Biochemist: The target is a molecular chaperone from Eubacteriales, possibly a single domain of it.

Target sequence: MEDRVTLQKETMQELLSYSDNLIPALQTLIEELRHNVQEDTPDFLNEVITGINWEIEVYNQCVDLINEKTSYIDKKAMITAVKNLGFSLTSGNQEMVADCLEGDFLPFLNKLALACKMVLE

Starting nanobody, numbered sequentially: QVQLQESGGGLVQPGGSLRLSCAASGRTFSLYAMGWFRQAPGKGREFVASISGNGDSTDYTDSVKGRFTISRDNAKNTMYLQMNNLKPEDTATYYCARGWPGVISRRMQLYGHWGQGTQVTVSS

In silico complex, binder last:
């Protein structure tokens, strides 16, 4: 049990370190999808989604500690957001993808980072 | 905090070779993709090469493909860049960078930790 909590906290610390880069990258991606699509924007989108998926996995591994400290993360809303993102990606509608990323996932990443900070304090 | 330290830069003639090393601290090295970027005087930092955590996937910018080889030795926490047939346009400060688990990318924003850089100068 103590080893599991130590590992969970170490993983949350890694998440905070990379959230400092993922959150601005997501903002850049949203802007590109809406106003300035580039040759590599599709690859960038997939790379950012991979980072988001990794942060969701961290949340799932650490949900017991996080829920002890805060209700910032609504798991039902997160599952719905993942389904909506999947639909938007298959639609071919880049504006719909950007709306989902900005409306659902940007707040999620910020809330998860805050929740992890609260657990680690 | 992970620390990255490049070494192996220097002055070399056109057509020559250099091998850069990037030593990383910590026990999680094999989980993370790694990359090499470079910055010529007066220019922005640009992607050179990337490698996945287990080494199975690599990517190269077009101008170095066939001349540069990225590799890693996870037992030694070290990434390498073998640079062959060097050209004057390869002159730059070379930086190693650590990405995220499961992600290789040409985008600097997806690399969270950076070394101090090592100078490579190719001139006659």
């Amino acid at each position: 049990m103590e080893d599991r909590v130590t590992l969970q906290k170490e993983t949350m610390q890694e998440l905070l370190s990379y959230s400092d880069n993922l959150i601005p990258a997501l903002q850049t991606l949203i802007e590109e999808l809406r106003h300035n699509v580039q040759e590599d924007t599709p690859d960038f989108l997939n790379e950012v989604i991979t980072g988001i998926n990794w942060e969701i996995e961290v949340y799932n591994q650490c949900v017991d500690l996080i829920n002890e400290k805060t209700s910032y993360i609504d798991k039902k809303a997160m599952i719905t957001a993942v389904k909506n993102l999947g639909f938007s990606l298959t639609s071919g509608n880049q504006e719909m993808v950007a709306d989902c990323l900005e409306g659902d996932f940007l707040p999620f990443l910020n809330k998860l980072a805050l929740a992890c900070k609260m657990v680690l304090e | 905090q992970v620390q990255l330290q490049e070494s192996g830069g220097g002055l070399v003639q056109p057509g020559g070779s250099l091998r850069l090393s990037c030593a990383a601290s910590g026990r999680t090295f094999s989980l993370y993709a790694m990359g090499w970027f470079r910055q010529a005087p007066g220019k922005g930092r640009e992607f050179v090469a990337s490698i996945s955590g287990n080494g199975d996937s690599t990517d190269y910018t077009d101008s170095v493909k066939g001349r540069f080889t990225i590799s890693r030795d996870n037992a030694k926490n070290t990434m390498y860049l073998q640079m062959n047939n060097l050209k004057p346009e390869d002159t730059a400060t070379y930086y190693c960078a650590r990405g995220w688990p499961g992600v290789i990318s040409r985008r600097m924003q997806l690399y969270g930790h950076w070394g101090q850089g090592t100078q490579v100068t190719v001139s006659s």

Structural biologist: All structures and binding effects here are computed, and only experiments could confirm them.

Biochemist: The first trial combines W100I and P101F in CDR3. W100 rests against target Y18, L22 and G51, and P101 against W54. What happens to the strength of the complex?

Structural biologist: It is predicted to weaken sharply, with no reliable pose. Phenylalanine may disturb a loop shape set by proline, but either mutation could be responsible.

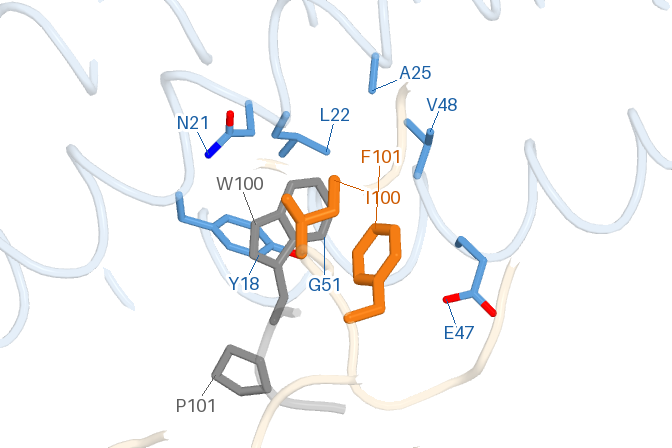
W100I and P101F near target Y18, L22 and G51, with old side chains gray, new ones orange and target residues blue. Here and below, any dashes link polar atoms that lie close in one sampled model; a bond that most other predictions lack is treated as absent in the text.

Biochemist: R98 salt-bridges to target E14 and contacts Y18, while S105 hydrogen-bonds to target E47. Any binding benefit from R98F with S105R?

Structural biologist: None. They are a large predicted liability, leaving the pose uncertain. Phenylalanine cannot pair with glutamate, and arginine may crowd serine's site.

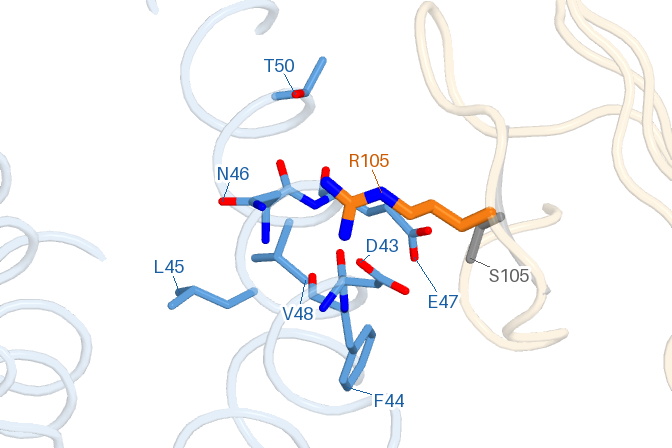
S105R near target F44 and E47.

Biochemist: In CDR1, Y32 hydrogen-bonds to target E14 and leans on Y18. In CDR3, Y111 grazes target N21. Do Y32R and Y111W weaken the interaction?

Structural biologist: Yes, greatly, in the prediction, and no convincing pose emerges. Losing one ring or enlarging the other might disrupt packing.

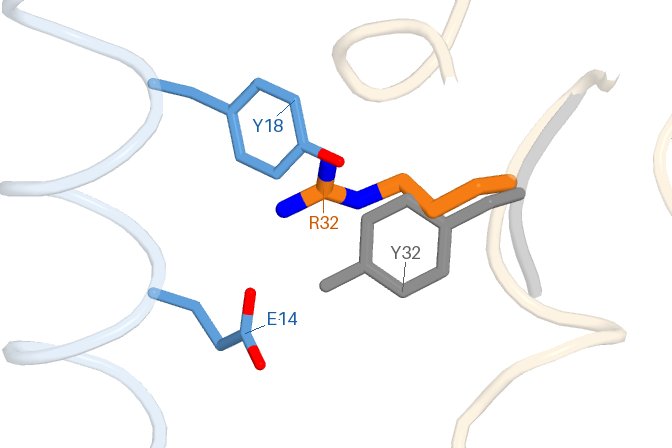
Y32R beside target E14 and Y18.

Biochemist: R27 in CDR1 has no steady target contact. Is R27G a poorer binder than the parent, our best design so far?

Structural biologist: No, it is predicted to bind better and becomes the parent. Glycine makes no steady contact either, so contacts don't explain the gain.

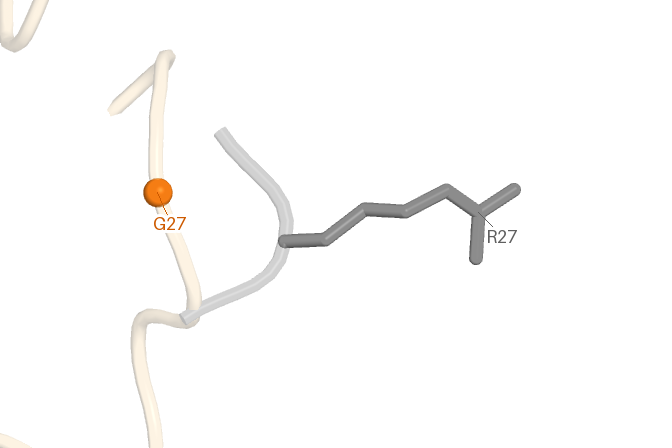
R27G, with no target residue close enough to draw.

Biochemist: V103 sits against target E47 and T50, and L110 against F44 and E47. What do V103I and L110T do to the complex?

Structural biologist: They weaken it in the model. Isoleucine keeps valine's partners, but threonine retains only F44. Binder W100 and Q109 gain hydrogen bonds to target N21, while Q109 loses its bond to target T28. Threonine's smaller nonpolar surface may be the cost.

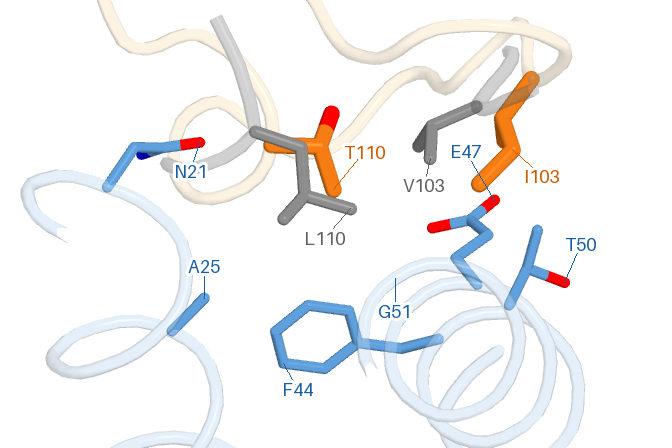
V103I and L110T near target F44, E47 and T50.

Biochemist: R107 forms salt bridges with target E32 and D40 and lies against F44. G112 just brushes target N21. Any benefit from R107Y with G112Y?

Structural biologist: None. Predicted binding falls steeply, with no dependable pose. Tyrosine lacks the charge that suits this acidic patch, and a ring may not fit in glycine's place.

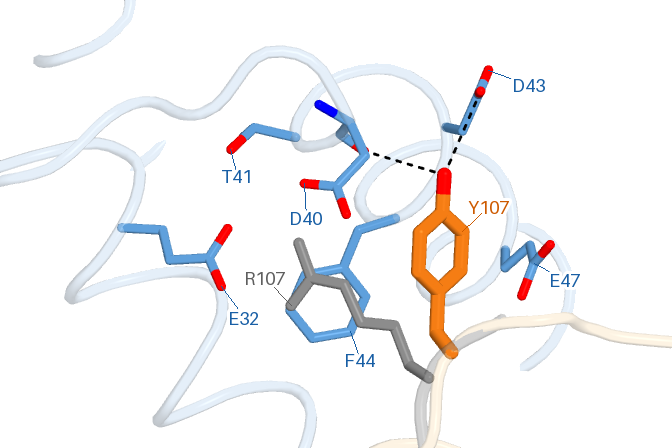
R107Y near target E32, D40 and F44.

Biochemist: W100 now touches target Y18 and L22, and V103 touches E47 and T50. Do W100F and V103R weaken the interaction?

Structural biologist: Yes, by a large predicted margin. F100 meets target Y18, T50 and G51, R103 only skims T50, and Q109 loses its bond to target T28. Long, charged arginine probably replaces valine's compact packing poorly.

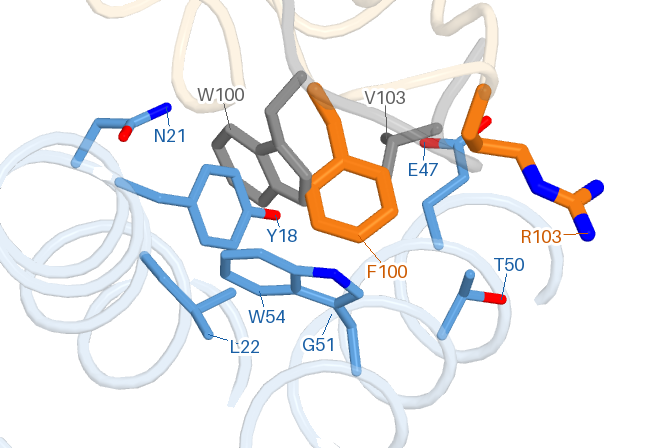
W100F and V103R near target Y18, E47 and T50.

Biochemist: In this parent, P101 rests on target Y18. Is P101Q a poorer binder?

Structural biologist: Yes, far poorer by prediction, without a trustworthy pose. Proline likely both stiffens CDR3 and offers a nonpolar face to the aromatic ring, and glutamine does neither well.

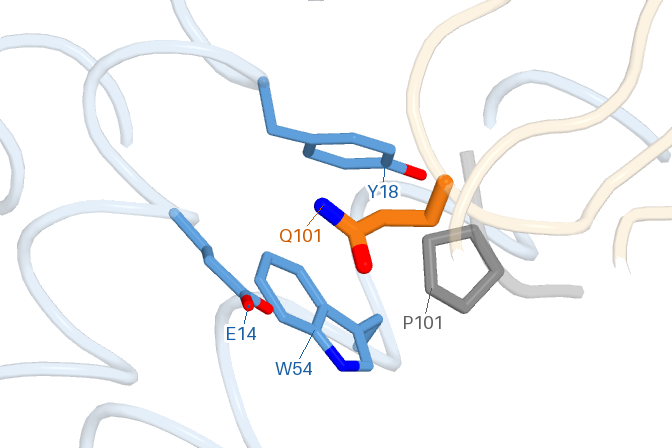
P101Q near target Y18 and W54.

Biochemist: Next, Y32F with W100F. Y32 contacts target E14 and Y18, and W100 contacts Y18 and L22. What happens to the complex?

Structural biologist: It is predicted to strengthen, and both mutations carry forward. F32 packs against E14 without the hydrogen bond, F100 keeps tryptophan's partners, and Q109 gains a backbone hydrogen bond to target N21. Neither mutation earns sole credit, but tolerating F100 here casts suspicion on V103R earlier.

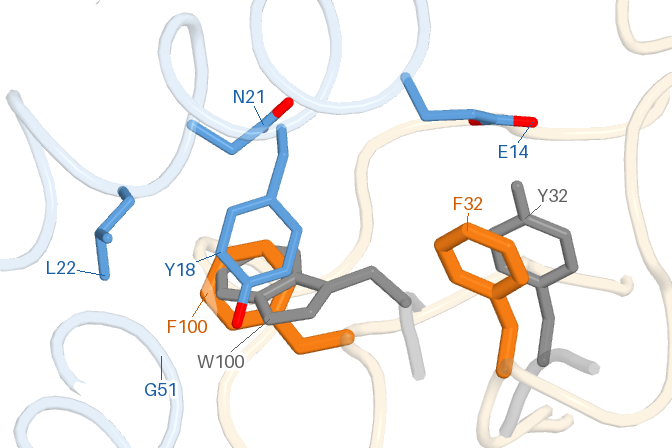
Y32F and W100F near target E14, Y18 and L22.

Biochemist: G27 is barely in reach of target E14, and F100 lies against Y18 and L22. Any benefit from G27R with F100G?

Structural biologist: Yes, a predicted benefit, making this the parent. The restored R27 salt-bridges to target E10, while G100 hardly touches Y18. Binder T28 gains a hydrogen bond and packing with target E14, and L110 trades target E47 for A25. Removing the ring may let the loops settle differently, which could explain why arginine now finds a partner.

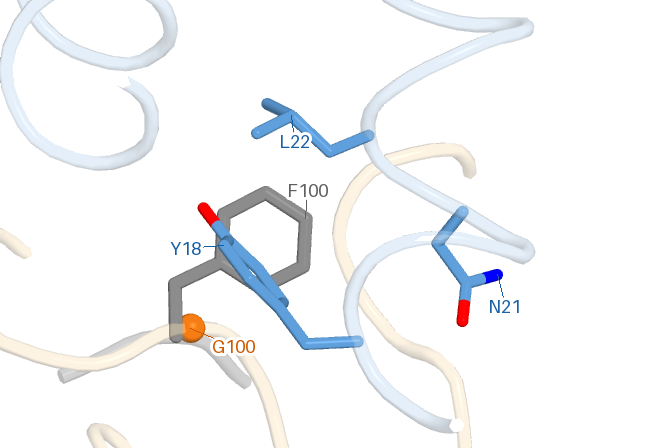
F100G near target Y18, N21 and L22.

Biochemist: V103 still touches target E47 and T50, and S105 hydrogen-bonds to E47. Do V103P and S105G weaken the interaction?

Structural biologist: Yes, severely, according to the model, which settles on no clear pose. The hydroxyl is gone, and both mutations could alter the loop's backbone.

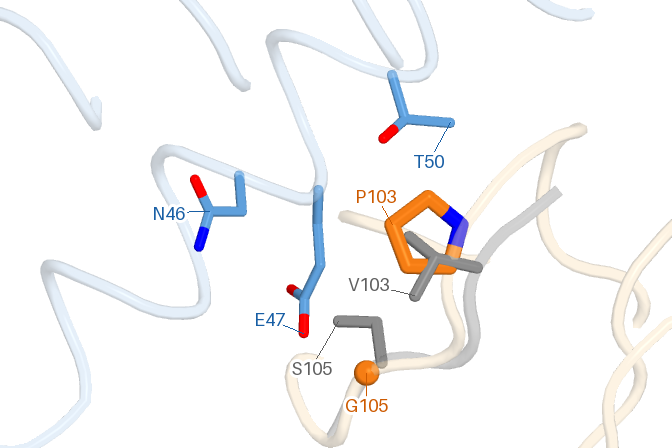
V103P and S105G near target E47 and T50.

Biochemist: L31 in CDR1 leans on target W54. Is L31I a poorer binder?

Structural biologist: No, it is predicted to be about equivalent, and the parent stays. Isoleucine has no steady target contact, suggesting that leucine's contributes little.

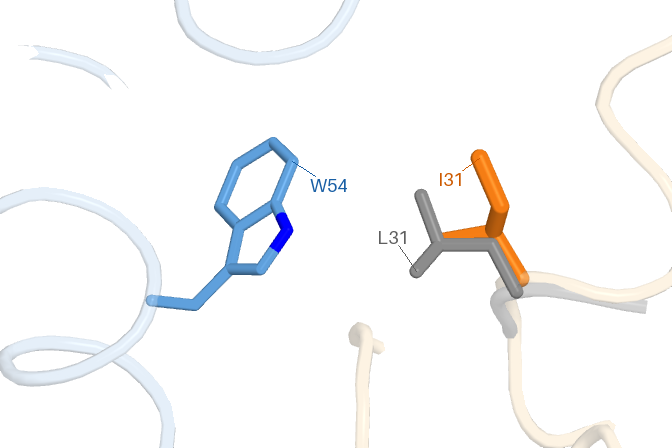
L31I beside target W54.

Biochemist: What does S105L alone do, replacing the serine bonded to target E47?

Structural biologist: It greatly weakens the modelled complex. Leucine touches E47 but cannot hydrogen-bond to it, and V103 loses its contact there. Nonpolar bulk seems a poor partner for this carboxylate.

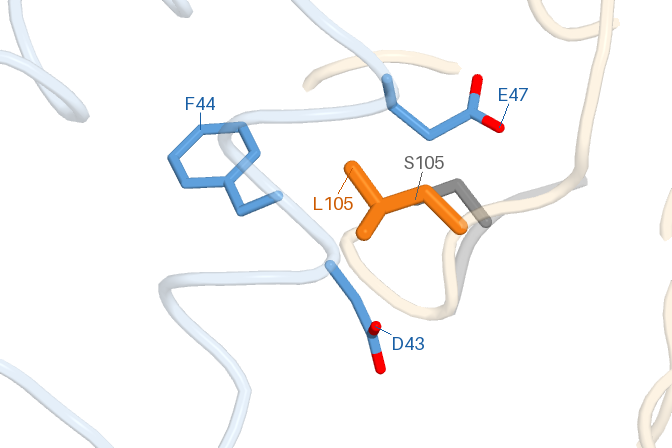
S105L near target F44 and E47.

Biochemist: Any benefit from S105D, a polar replacement for that same partner of target E47?

Structural biologist: None. It is a major predicted liability. The pose changes and aspartate finds no steady contact, plausibly because E47 repels it.

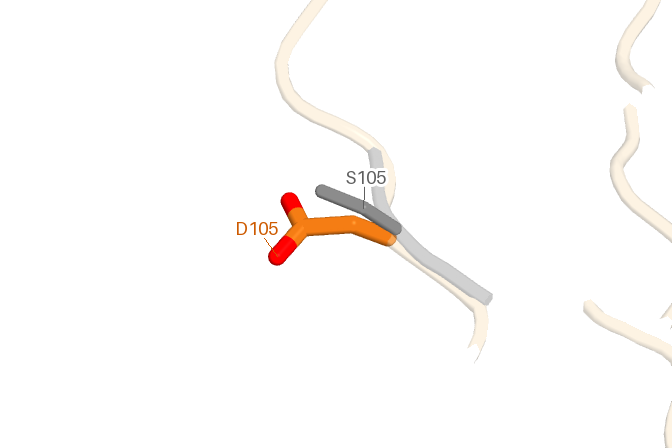
S105D, with no target residue near enough to show.

Biochemist: Does S105G, removing the side chain that faces target E47, weaken the interaction?

Structural biologist: Yes, markedly, in the prediction. Glycine scarcely reaches E47, although L110 regains contact with it. Smallness is apparently not enough, so serine's hydroxyl probably matters.

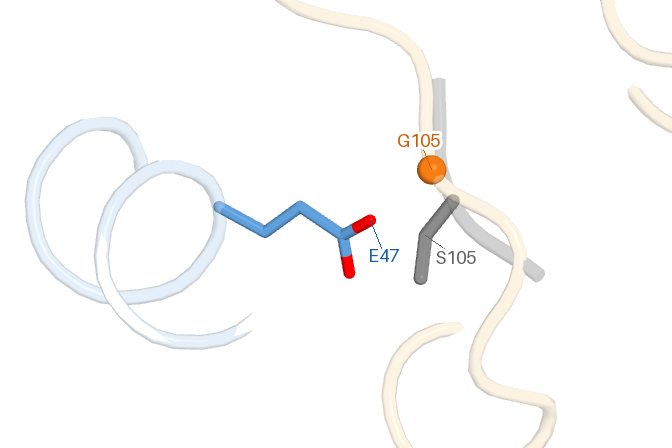
S105G beside target E47.

Biochemist: R98 pairs with target E14, and R107 with E32 and D40 beside F44. Is R98K with R107D a poorer binder?

Structural biologist: Yes, much poorer, as computed. In a different pose, K98 pairs with target E47 and D107 has no steady contact. Charge reversal at the acidic patch is the likelier cause, though it isn't isolated.

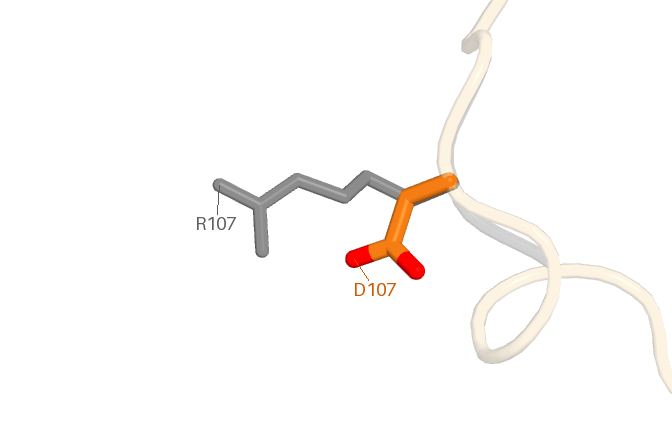
R107D, with no target residue within drawing range.

Biochemist: M108 has no steady target contact. Q109 hydrogen-bonds to target T28 and the P24 backbone, and touches A25. What do M108R and Q109A do?

Structural biologist: They weaken predicted binding. R108 also lacks a steady partner, and A109 only grazes target N21 and A25. Losing glutamine's hydrogen bonds is the likely cost.

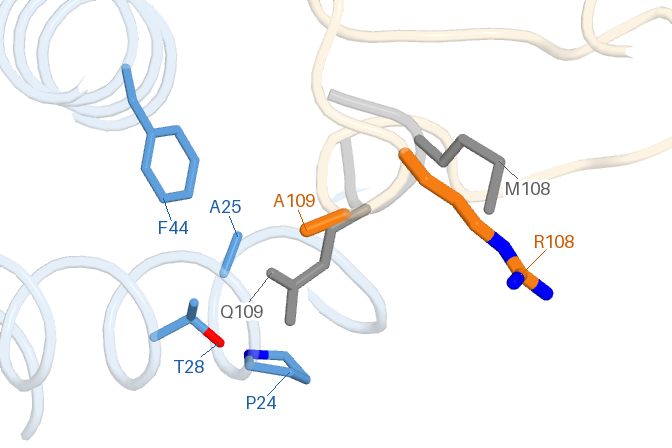
M108R and Q109A near target P24, A25 and T28.

Biochemist: Which design is best overall?

Structural biologist: The parent from trial 10, which differs from the start by Y32F and W100G. It is predicted to bind far better, with a confidently modelled interface.

Final sequence: QVQLQESGGGLVQPGGSLRLSCAASGRTFSLFAMGWFRQAPGKGREFVASISGNGDSTDYTDSVKGRFTISRDNAKNTMYLQMNNLKPEDTATYYCARGGPGVISRRMQLYGHWGQGTQVTVSS

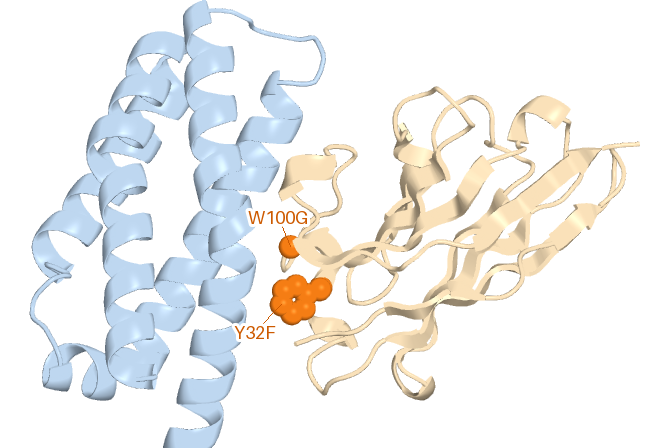
The final complex, with the target pale blue, the binder pale orange and the changed positions as orange spheres.

Biochemist: So what does this target want from a binder?

Structural biologist: The predictions favor positive charges and hydrogen-bond donors facing its acidic, largely helical surface. Binder R27 meets target E10, R98 and T28 meet E14, and R107 meets E32 and D40. Single mutations give the clearest support to binder S105, bonded to target E47, and P101, against target Y18 and W54.

They also favor compact nonpolar side chains, with V103 against target E47 and T50 and L110 against target A25 and F44, plus Q109 bonding to target P24 and T28. Position 32 accepts phenylalanine, position 100 needs no ring in the final design, and 31 tolerates isoleucine.

Avoid replacing P101 or putting leucine, aspartate or glycine at 105. Losing the charge at 98 or 107, placing arginine at 103, or shortening 109 or 110 also looks unfavorable, though that evidence comes only from paired mutations.